# A minibinder helix across a Holliday junction resolvase

The surface this binder covers on its target, a Holliday junction resolvase, is a hydrophobic patch where strands meet a helix, with polar and charged groups around the rim. The 65-residue minibinder lays its second helix across it.

Target sequence: MPIKTYHKGARAERELIHFLNARGFSCVRSASSGGYMYPVDVVAMKKDVILTFEIKSWAKKPKLDKSKMARFKEWSANAGAFPFLAWYNENRWRFLTLKQAEENQYEDENWMSLDNLISVFGV

Starting binder: NRRNRPLTKKEKKVLKQIEEKSAELSRMIRAKRDGSDPDVTKFGIVEVHFQIKSLKNKFDRLRRQ

Folding the sequences together gives this model.
């Protein structure tokens, strides 16, 4: 396996944070994402808006398992955050709301671009 | 061109869904602003907005067939 595949997730996460920073979000990433204590990969905050992201940089379309979904949902609700499944593939970001993932709505037309996501929050 | 063809039954159904969701979104925005419906939340409004975008993407895909 090429070494680039190993580093793709960390680079993709950093690039998403840079895009959100440029649009006025302050971001925090978990040092230990996906673990029991830290069910969220990135938290992005701007005044009255909090977003949470579970990030996948796989070649194939991701799906969240039910136990991870439940923990991600609870953490995000406690924080007052809007949760997304974020998929980086083919040099672009695609986003699915957690509700769409819960409802098994993974069809390609349901994934939104970063620009679509930002436009919804009016920022 | 293919864009001038009559709408199919499926396309008409998706357009109706877009219209219904857009009306729902407008109602929710007014209700949130006025405080007249406590079940309407900021997250509910955001989710309906994404549902509308998904339906518009579906309509565009059907028109290309």
């Amino acid at each position: 396996m090429p070494i680039k595949t190993y580093h793709k997730g960390a680079r993709a996460e950093r690039e998403l944070i840079h895009f959100l920073n440029a649009r006025g979000f302050s971001c925090v990433r978990s040092a230990s994402s996906g673990g029991y204590m830290y069910p969220v990969d990135v938290v992005a905050m701007k005044k009255d808006v909090i977003l949470t992201f579970e990030i996948k940089s796989w070649a194939k379309k991701p799906k969240l398992d039910k136990s991870k979904m439940a923990r991600f949902k609870e953490w995000s609700a406690n924080a007052g955050a809007f949760p997304f499944l974020a998929w980086y593939n083919e040099n672009r970001w695609r986003f699915l709301t957690l509700k769409q993932a819960e409802e098994n709505q993974y069809e390609d037309e349901n994934w939104m671009s970063l620009d679509n996501l930002i436009s919804v929050f009016g920022v | 061109n293919r864009r001038n063809r009559p709408l199919t039954k499926k396309e008409k159904k998706v357009l109706k869904q877009i219209e219904e969701k857009s009306a729902e979104l407008s109602r929710m925005i007014r209700a949130k602003r006025d405080g007249s419906d406590p079940d309407v939340t900021k997250f509910g409004i955001v989710e309906v907005h994404f549902q509308i975008k998904s339906l518009k993407n579906k309509f565009d895909r059907l028109r290309r067939q």

The binder's Phe43, Val46 and Phe50 face the patch, which includes the target's Phe82, Phe84, Met112, Val120 and Phe121. Each mutant is built on the baseline, the best design so far, and compared with it. All structures and outcomes here come from computation, and no affinity has been measured.

## The middle of the helix and its flanks

If E47Y is made, would you expect a stronger or weaker binder? Weaker, in the prediction. The binder's Glu47 hydrogen-bonds to the target's Thr97 and rests against Thr97 and Lys99. The mutant has no reliable modelled placement, so we can only infer that a bulky ring is a poor substitute for this acidic side chain.

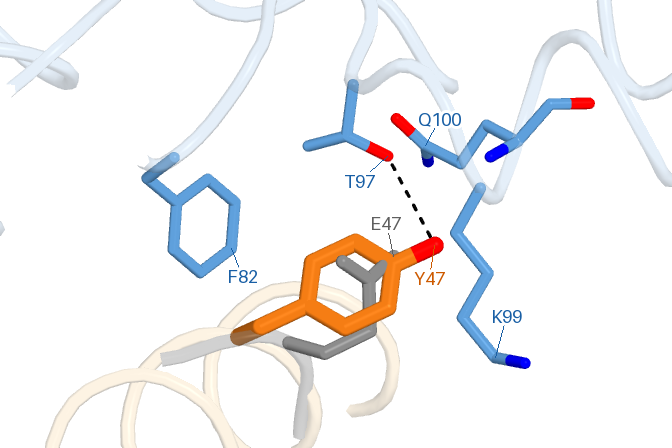
E47Y near the target's Thr97 and Lys99, with the old side chain gray, the new one orange and target residues blue. Dashes in these pictures mark polar contacts in a single prediction; the description keeps to bonds found in a majority of the models.

True or false: E47Q weakens predicted binding? True. Glutamine keeps the shape of glutamate and can still hydrogen-bond, yet no dependable complex emerges. The negative charge may matter beside the target's Lys99, although the baseline shows no salt bridge there.

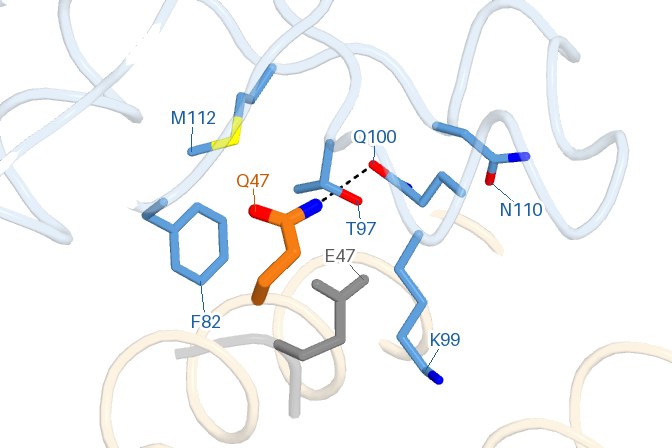
E47Q with the target's Thr97, Lys99 and Gln100.

Up, down or flat: predicted binding after H49F? Down. The binder's His49 leans on the target's Val120, which might seem to invite a greasier ring. But the mutant's position on the target is uncertain, so the contacts cannot explain the loss.

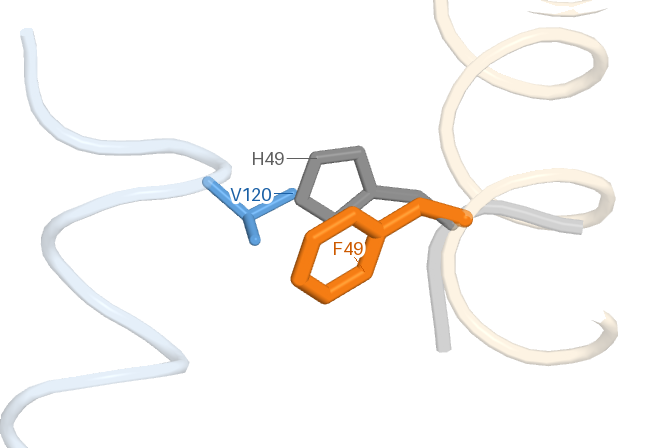
H49F beside the target's Val120.

What do E47D and N57R together do to predicted affinity? They reduce it. Aspartate shortens the side chain that reaches the target's Thr97, while arginine replaces an asparagine bonded to the backbone of the target's Glu109. The pair yields no trustworthy structure, and either substitution could be responsible.

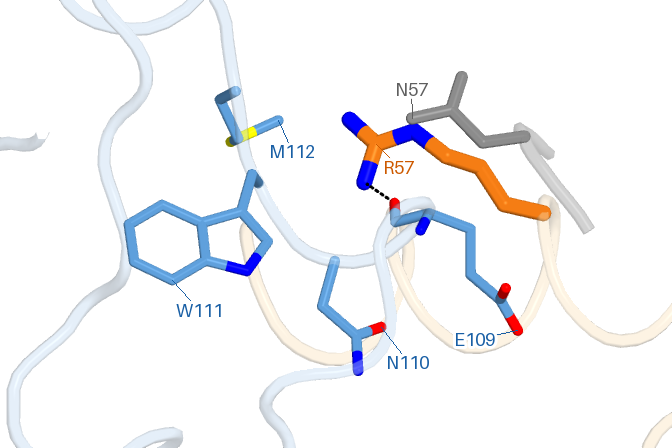
N57R with the target's Glu109, Asn110 and Met112.

## The two ends and the hydrophobic center

Would you expect R61D to give a stronger or weaker binder? The prediction is weaker. Near the end of the helix, the binder's Arg61 forms a salt bridge with the target's Glu109. Aspartate would set one acid against another, a plausible reason why this mutant finds no clear placement.

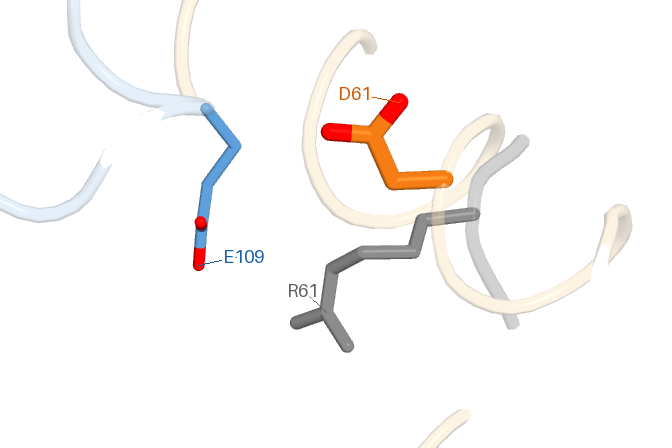
R61D beside the target's Glu109.

True or false: F50M makes a weaker binder in the model? True. The binder's Phe50 sits at the center of the interface, against the target's Phe84, Thr97, Met112, Leu117 and Val120. The mutant's binding mode is unresolved, but flexible methionine probably fills this space less well than a broad, rigid ring.

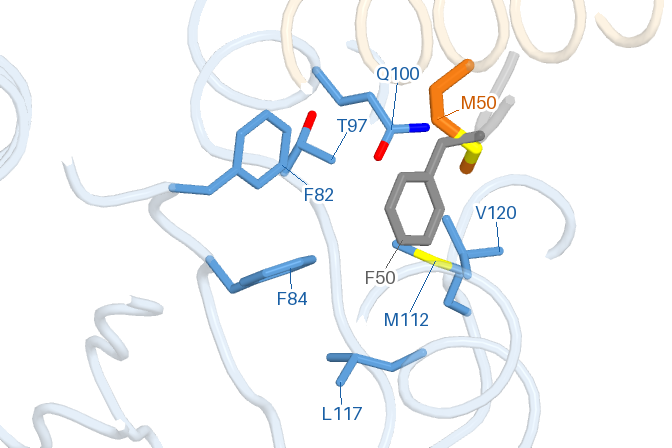
F50M among the target's Phe84, Thr97, Met112, Leu117 and Val120.

Does computed binding go up, go down or stay flat with K42N? Down. At the other end of the interface, the binder's Lys42 hydrogen-bonds to the backbone of the target's Asp48. Asparagine is shorter and uncharged and may not reach, though the mutant's structure is too uncertain to confirm that.

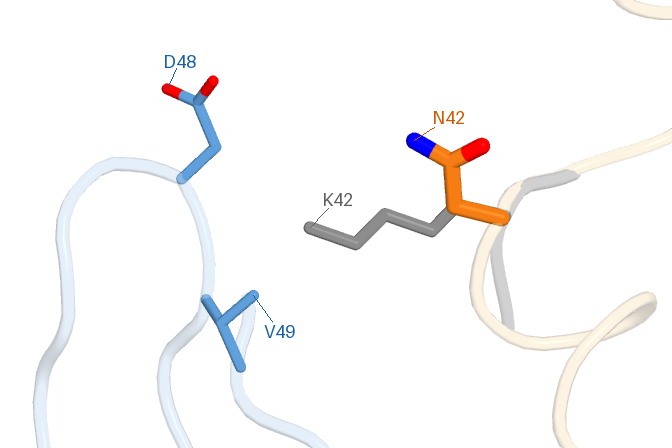
K42N, laid onto the earlier design's pose, near the target's Asp48 and Val49.

## Along the target's Val120

What does H49K do to predicted affinity? It raises it. The binder's Lys49 rests on the target's Val120 just as histidine did, so the contacts offer no clear explanation. Given the phenylalanine result, this spot may suit a flexible chain whose carbons touch valine while its charged tip stays in water. H49K joins the baseline.

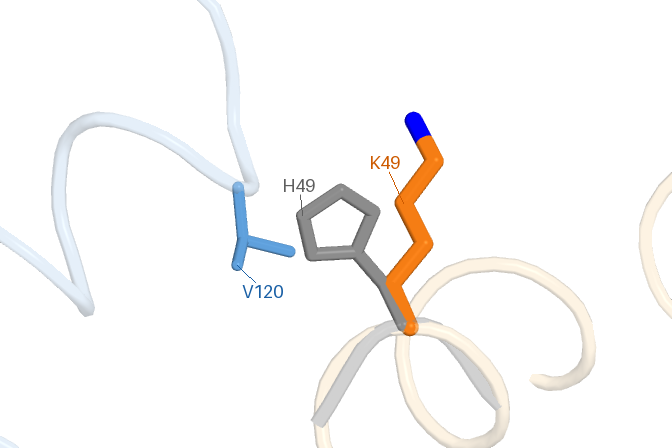
H49K next to the target's Val120.

With V46A and R61K, would you expect stronger or weaker binding? Stronger, according to the model. The binder's Ala46 still touches the target's Phe82 and Phe121 but gives up valine's contact with Val120, and the binder's Lys53 also loses Val120. Lys61 keeps the salt bridge to the target's Glu109.

A smaller residue at position 46 might let the helix settle differently, but neither substitution is tested alone, so neither can take the credit. Both are carried forward.

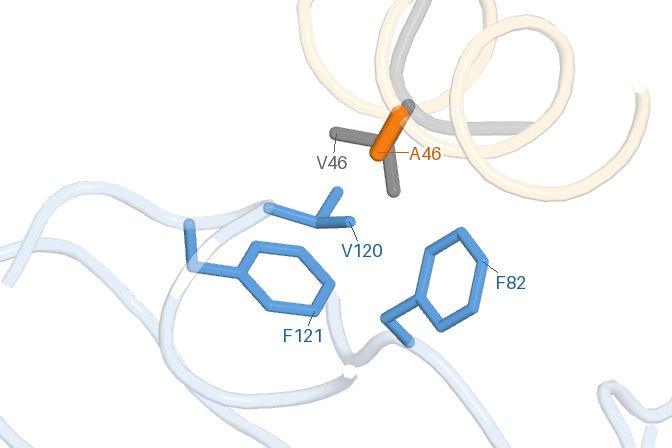
V46A with the target's Phe82, Val120 and Phe121.

True or false: on this new baseline, F50M weakens predicted binding? True, and by a lot. The binder's Phe50 now reaches the target's Phe82 and Phe121 as well as its earlier partners. Methionine holds on to much of that surface but loses Phe82 and Leu117.

Nearby, the binder's Lys53 trades the target's Met112 for Val120, and its Ser54 loses a hydrogen bond to the target's Asn110. The ring seems both to fill the patch and to keep its neighbors in position.

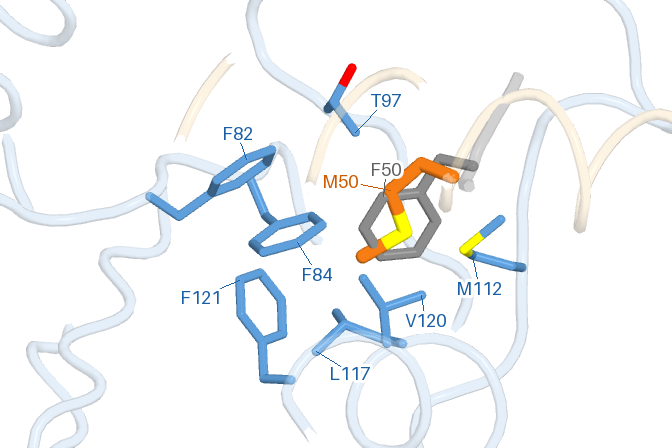
F50M with the target's Phe82, Phe84, Met112, Leu117 and Phe121.

## The rim of the patch

Up, down or flat: modelled binding after K58Y? Sharply down. The binder's Lys58 lies against the target's Glu109, and with tyrosine there is no convincing arrangement of the complex. Losing a positive charge beside an acid could be the cause, as could the added bulk.

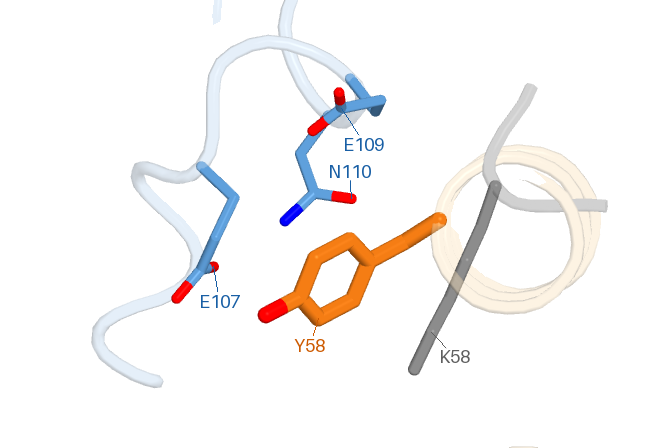
K58Y near the target's Glu107, Glu109 and Asn110.

How does F43Y affect predicted affinity? It raises it. The binder's Phe43 contacts the target's Gly80, Ala81, Phe82 and Phe121. Tyrosine stays against Ala81, Phe82 and Phe121, and adds hydrogen bonds to the backbone of the target's Ile50 and Gly80. The binder's Lys42 also gains packing against the target's Asp48, and its Lys53 against the target's Asn116.

The likely lesson is that a ring at the edge of a hydrophobic patch can use a hydroxyl when backbone partners lie within reach. F43Y enters the baseline.

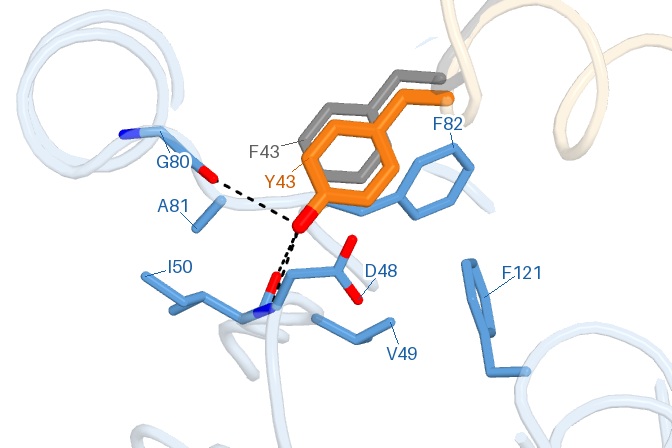
F43Y with the target's Ile50, Gly80, Ala81, Phe82 and Phe121.

## The first helix and the Lys99 edge

If E24K and Q51E are made together, would you expect a stronger or weaker binder? Weaker, by the prediction. Position 24, on the binder's first helix, has no lasting target contact before or after. The binder's Gln51 only grazes the target's Lys99, whereas Glu51 forms a salt bridge with it. Meanwhile the binder's Lys53 loses the target's Met112. A new salt bridge does not guarantee a gain, though we cannot tell which substitution carries the cost.

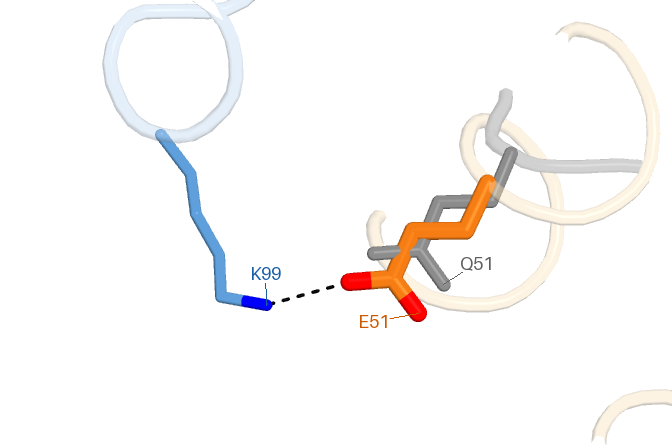
Q51E beside the target's Lys99.

True or false: K13E with R33E weakens predicted binding? False; it barely shifts. Both positions are on the binder's first helix, and neither keeps up contact with the target in either design, which probably explains why two charge reversals matter so little. The baseline stays as it is.

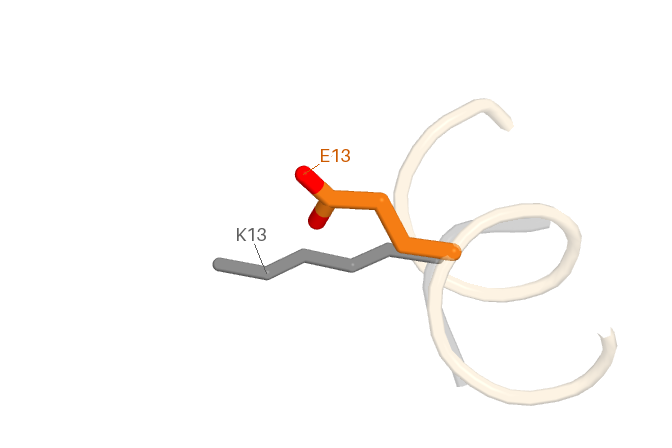
K13E, with no target residue close enough to be drawn.

## Around the target's Thr97

Is predicted binding up, down or flat after F50T? Far down. Threonine is small, polar and branched near the backbone, and it is unlikely to span the patch from the target's Phe82 to Leu117 as the binder's Phe50 does. The model cannot place this mutant with any assurance.

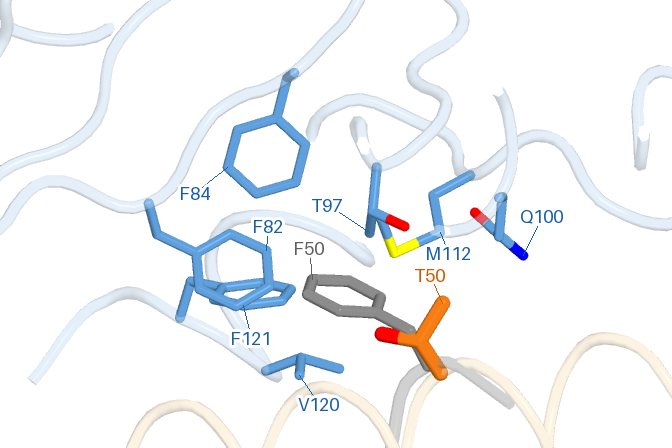
F50T with the target's Phe82, Phe84, Thr97 and Met112.

What do E47Q and S54A do to computed affinity? They reduce it greatly. The binder's Gln47 keeps glutamate's contacts with the target's Phe82, Thr97 and Lys99, including the hydrogen bond to Thr97. Ala54 still touches the target's Asn110 but lacks serine's hydrogen bonds to Gln100 and Asn110. The binder's Lys53 also leaves the target's Met112 and Asn116.

It is tempting to blame the missing hydroxyl, but E47Q alone is unfavorable on the starting design, so both substitutions may contribute.

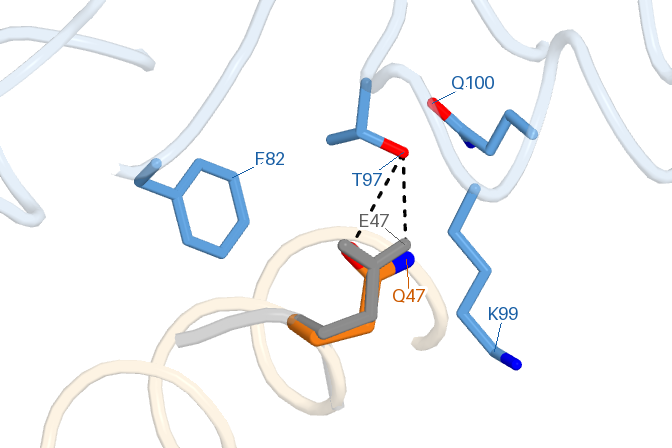
E47Q with the target's Phe82, Thr97, Lys99 and Gln100.

Would you expect E47H to make the binder stronger or weaker? Much weaker, in the model. Histidine can hydrogen-bond, but it lacks the reach and negative charge that the binder's Glu47 brings to the target's Thr97 and Lys99. That explanation remains an inference, since the mutant has no settled position.

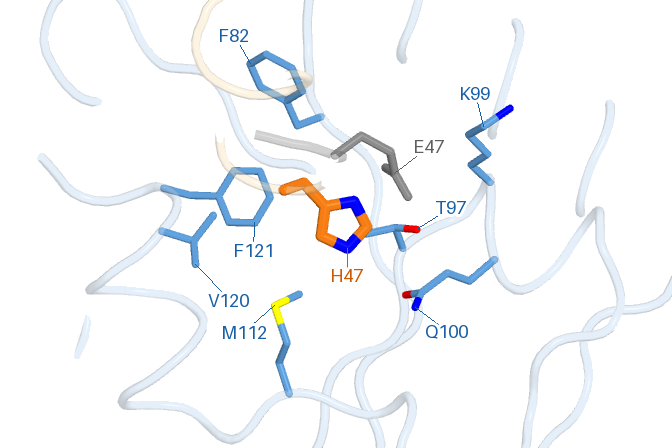
E47H near the target's Phe82, Thr97 and Lys99.

True or false: F50Y weakens predicted binding? True, and severely, leaving no credible model of the complex. The same added hydroxyl finds backbone partners at binder position 43. Position 50, however, is surrounded mostly by hydrophobic target side chains, where a hydroxyl may be crowded or left without a partner.

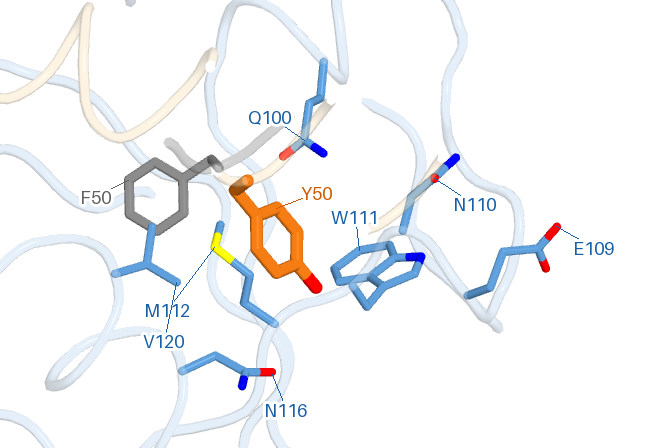
F50Y with the target's Gln100, Asn110, Met112 and Val120.

Up, down or flat: predicted binding after E47Y on the current baseline? Steeply down. As on the starting design, replacing the glutamate bonded to the target's Thr97 leaves the placement in doubt. The substitutions accumulated elsewhere do not appear to make this site accept a large, neutral ring.

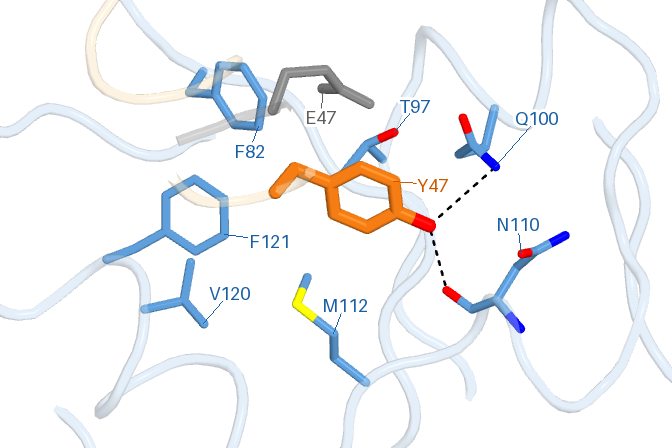
E47Y with the target's Phe82, Thr97 and Gln100.

## What this target wants

The best design carries F43Y, V46A, H49K and R61K. It is predicted to bind far better than the starting design, and its interface is modelled with confidence.

Final binder: NRRNRPLTKKEKKVLKQIEEKSAELSRMIRAKRDGSDPDVTKYGIAEVKFQIKSLKNKFDKLRRQ

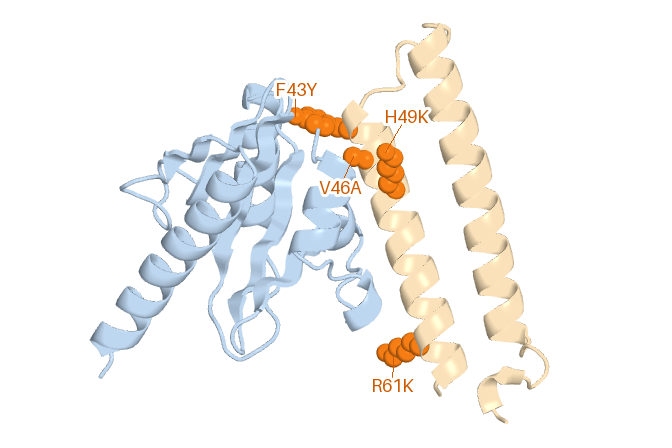
The final complex, with the target pale blue, the binder pale orange and the side chains that differ from the start as orange spheres.

The predictions favor phenylalanine at binder position 50, spanning the hydrophobic center; methionine, threonine and tyrosine all fall short. They favor tyrosine at 43, where the ring covers the target's Phe82 and Phe121 and the hydroxyl can reach backbone. At 47 they favor glutamate, beside the target's Thr97 and Lys99, over glutamine, histidine or tyrosine. A small alanine fits at 46, though its benefit is seen only together with R61K.

Around this core, the predictions favor lysine at binder position 42 by the target's Asp48, lysine at 49 on the target's Val120, and positive side chains at 58 and 61 by the target's Glu109. The binder's Ser54 and Asn57 supply hydrogen bonds that look worth keeping, although neither is changed alone.

The substitutions to avoid, on these predictions, are those that shrink the central ring or make it polar, put phenylalanine at 49 or tyrosine at 58, swap Lys42 for asparagine, or bring an acid to position 61.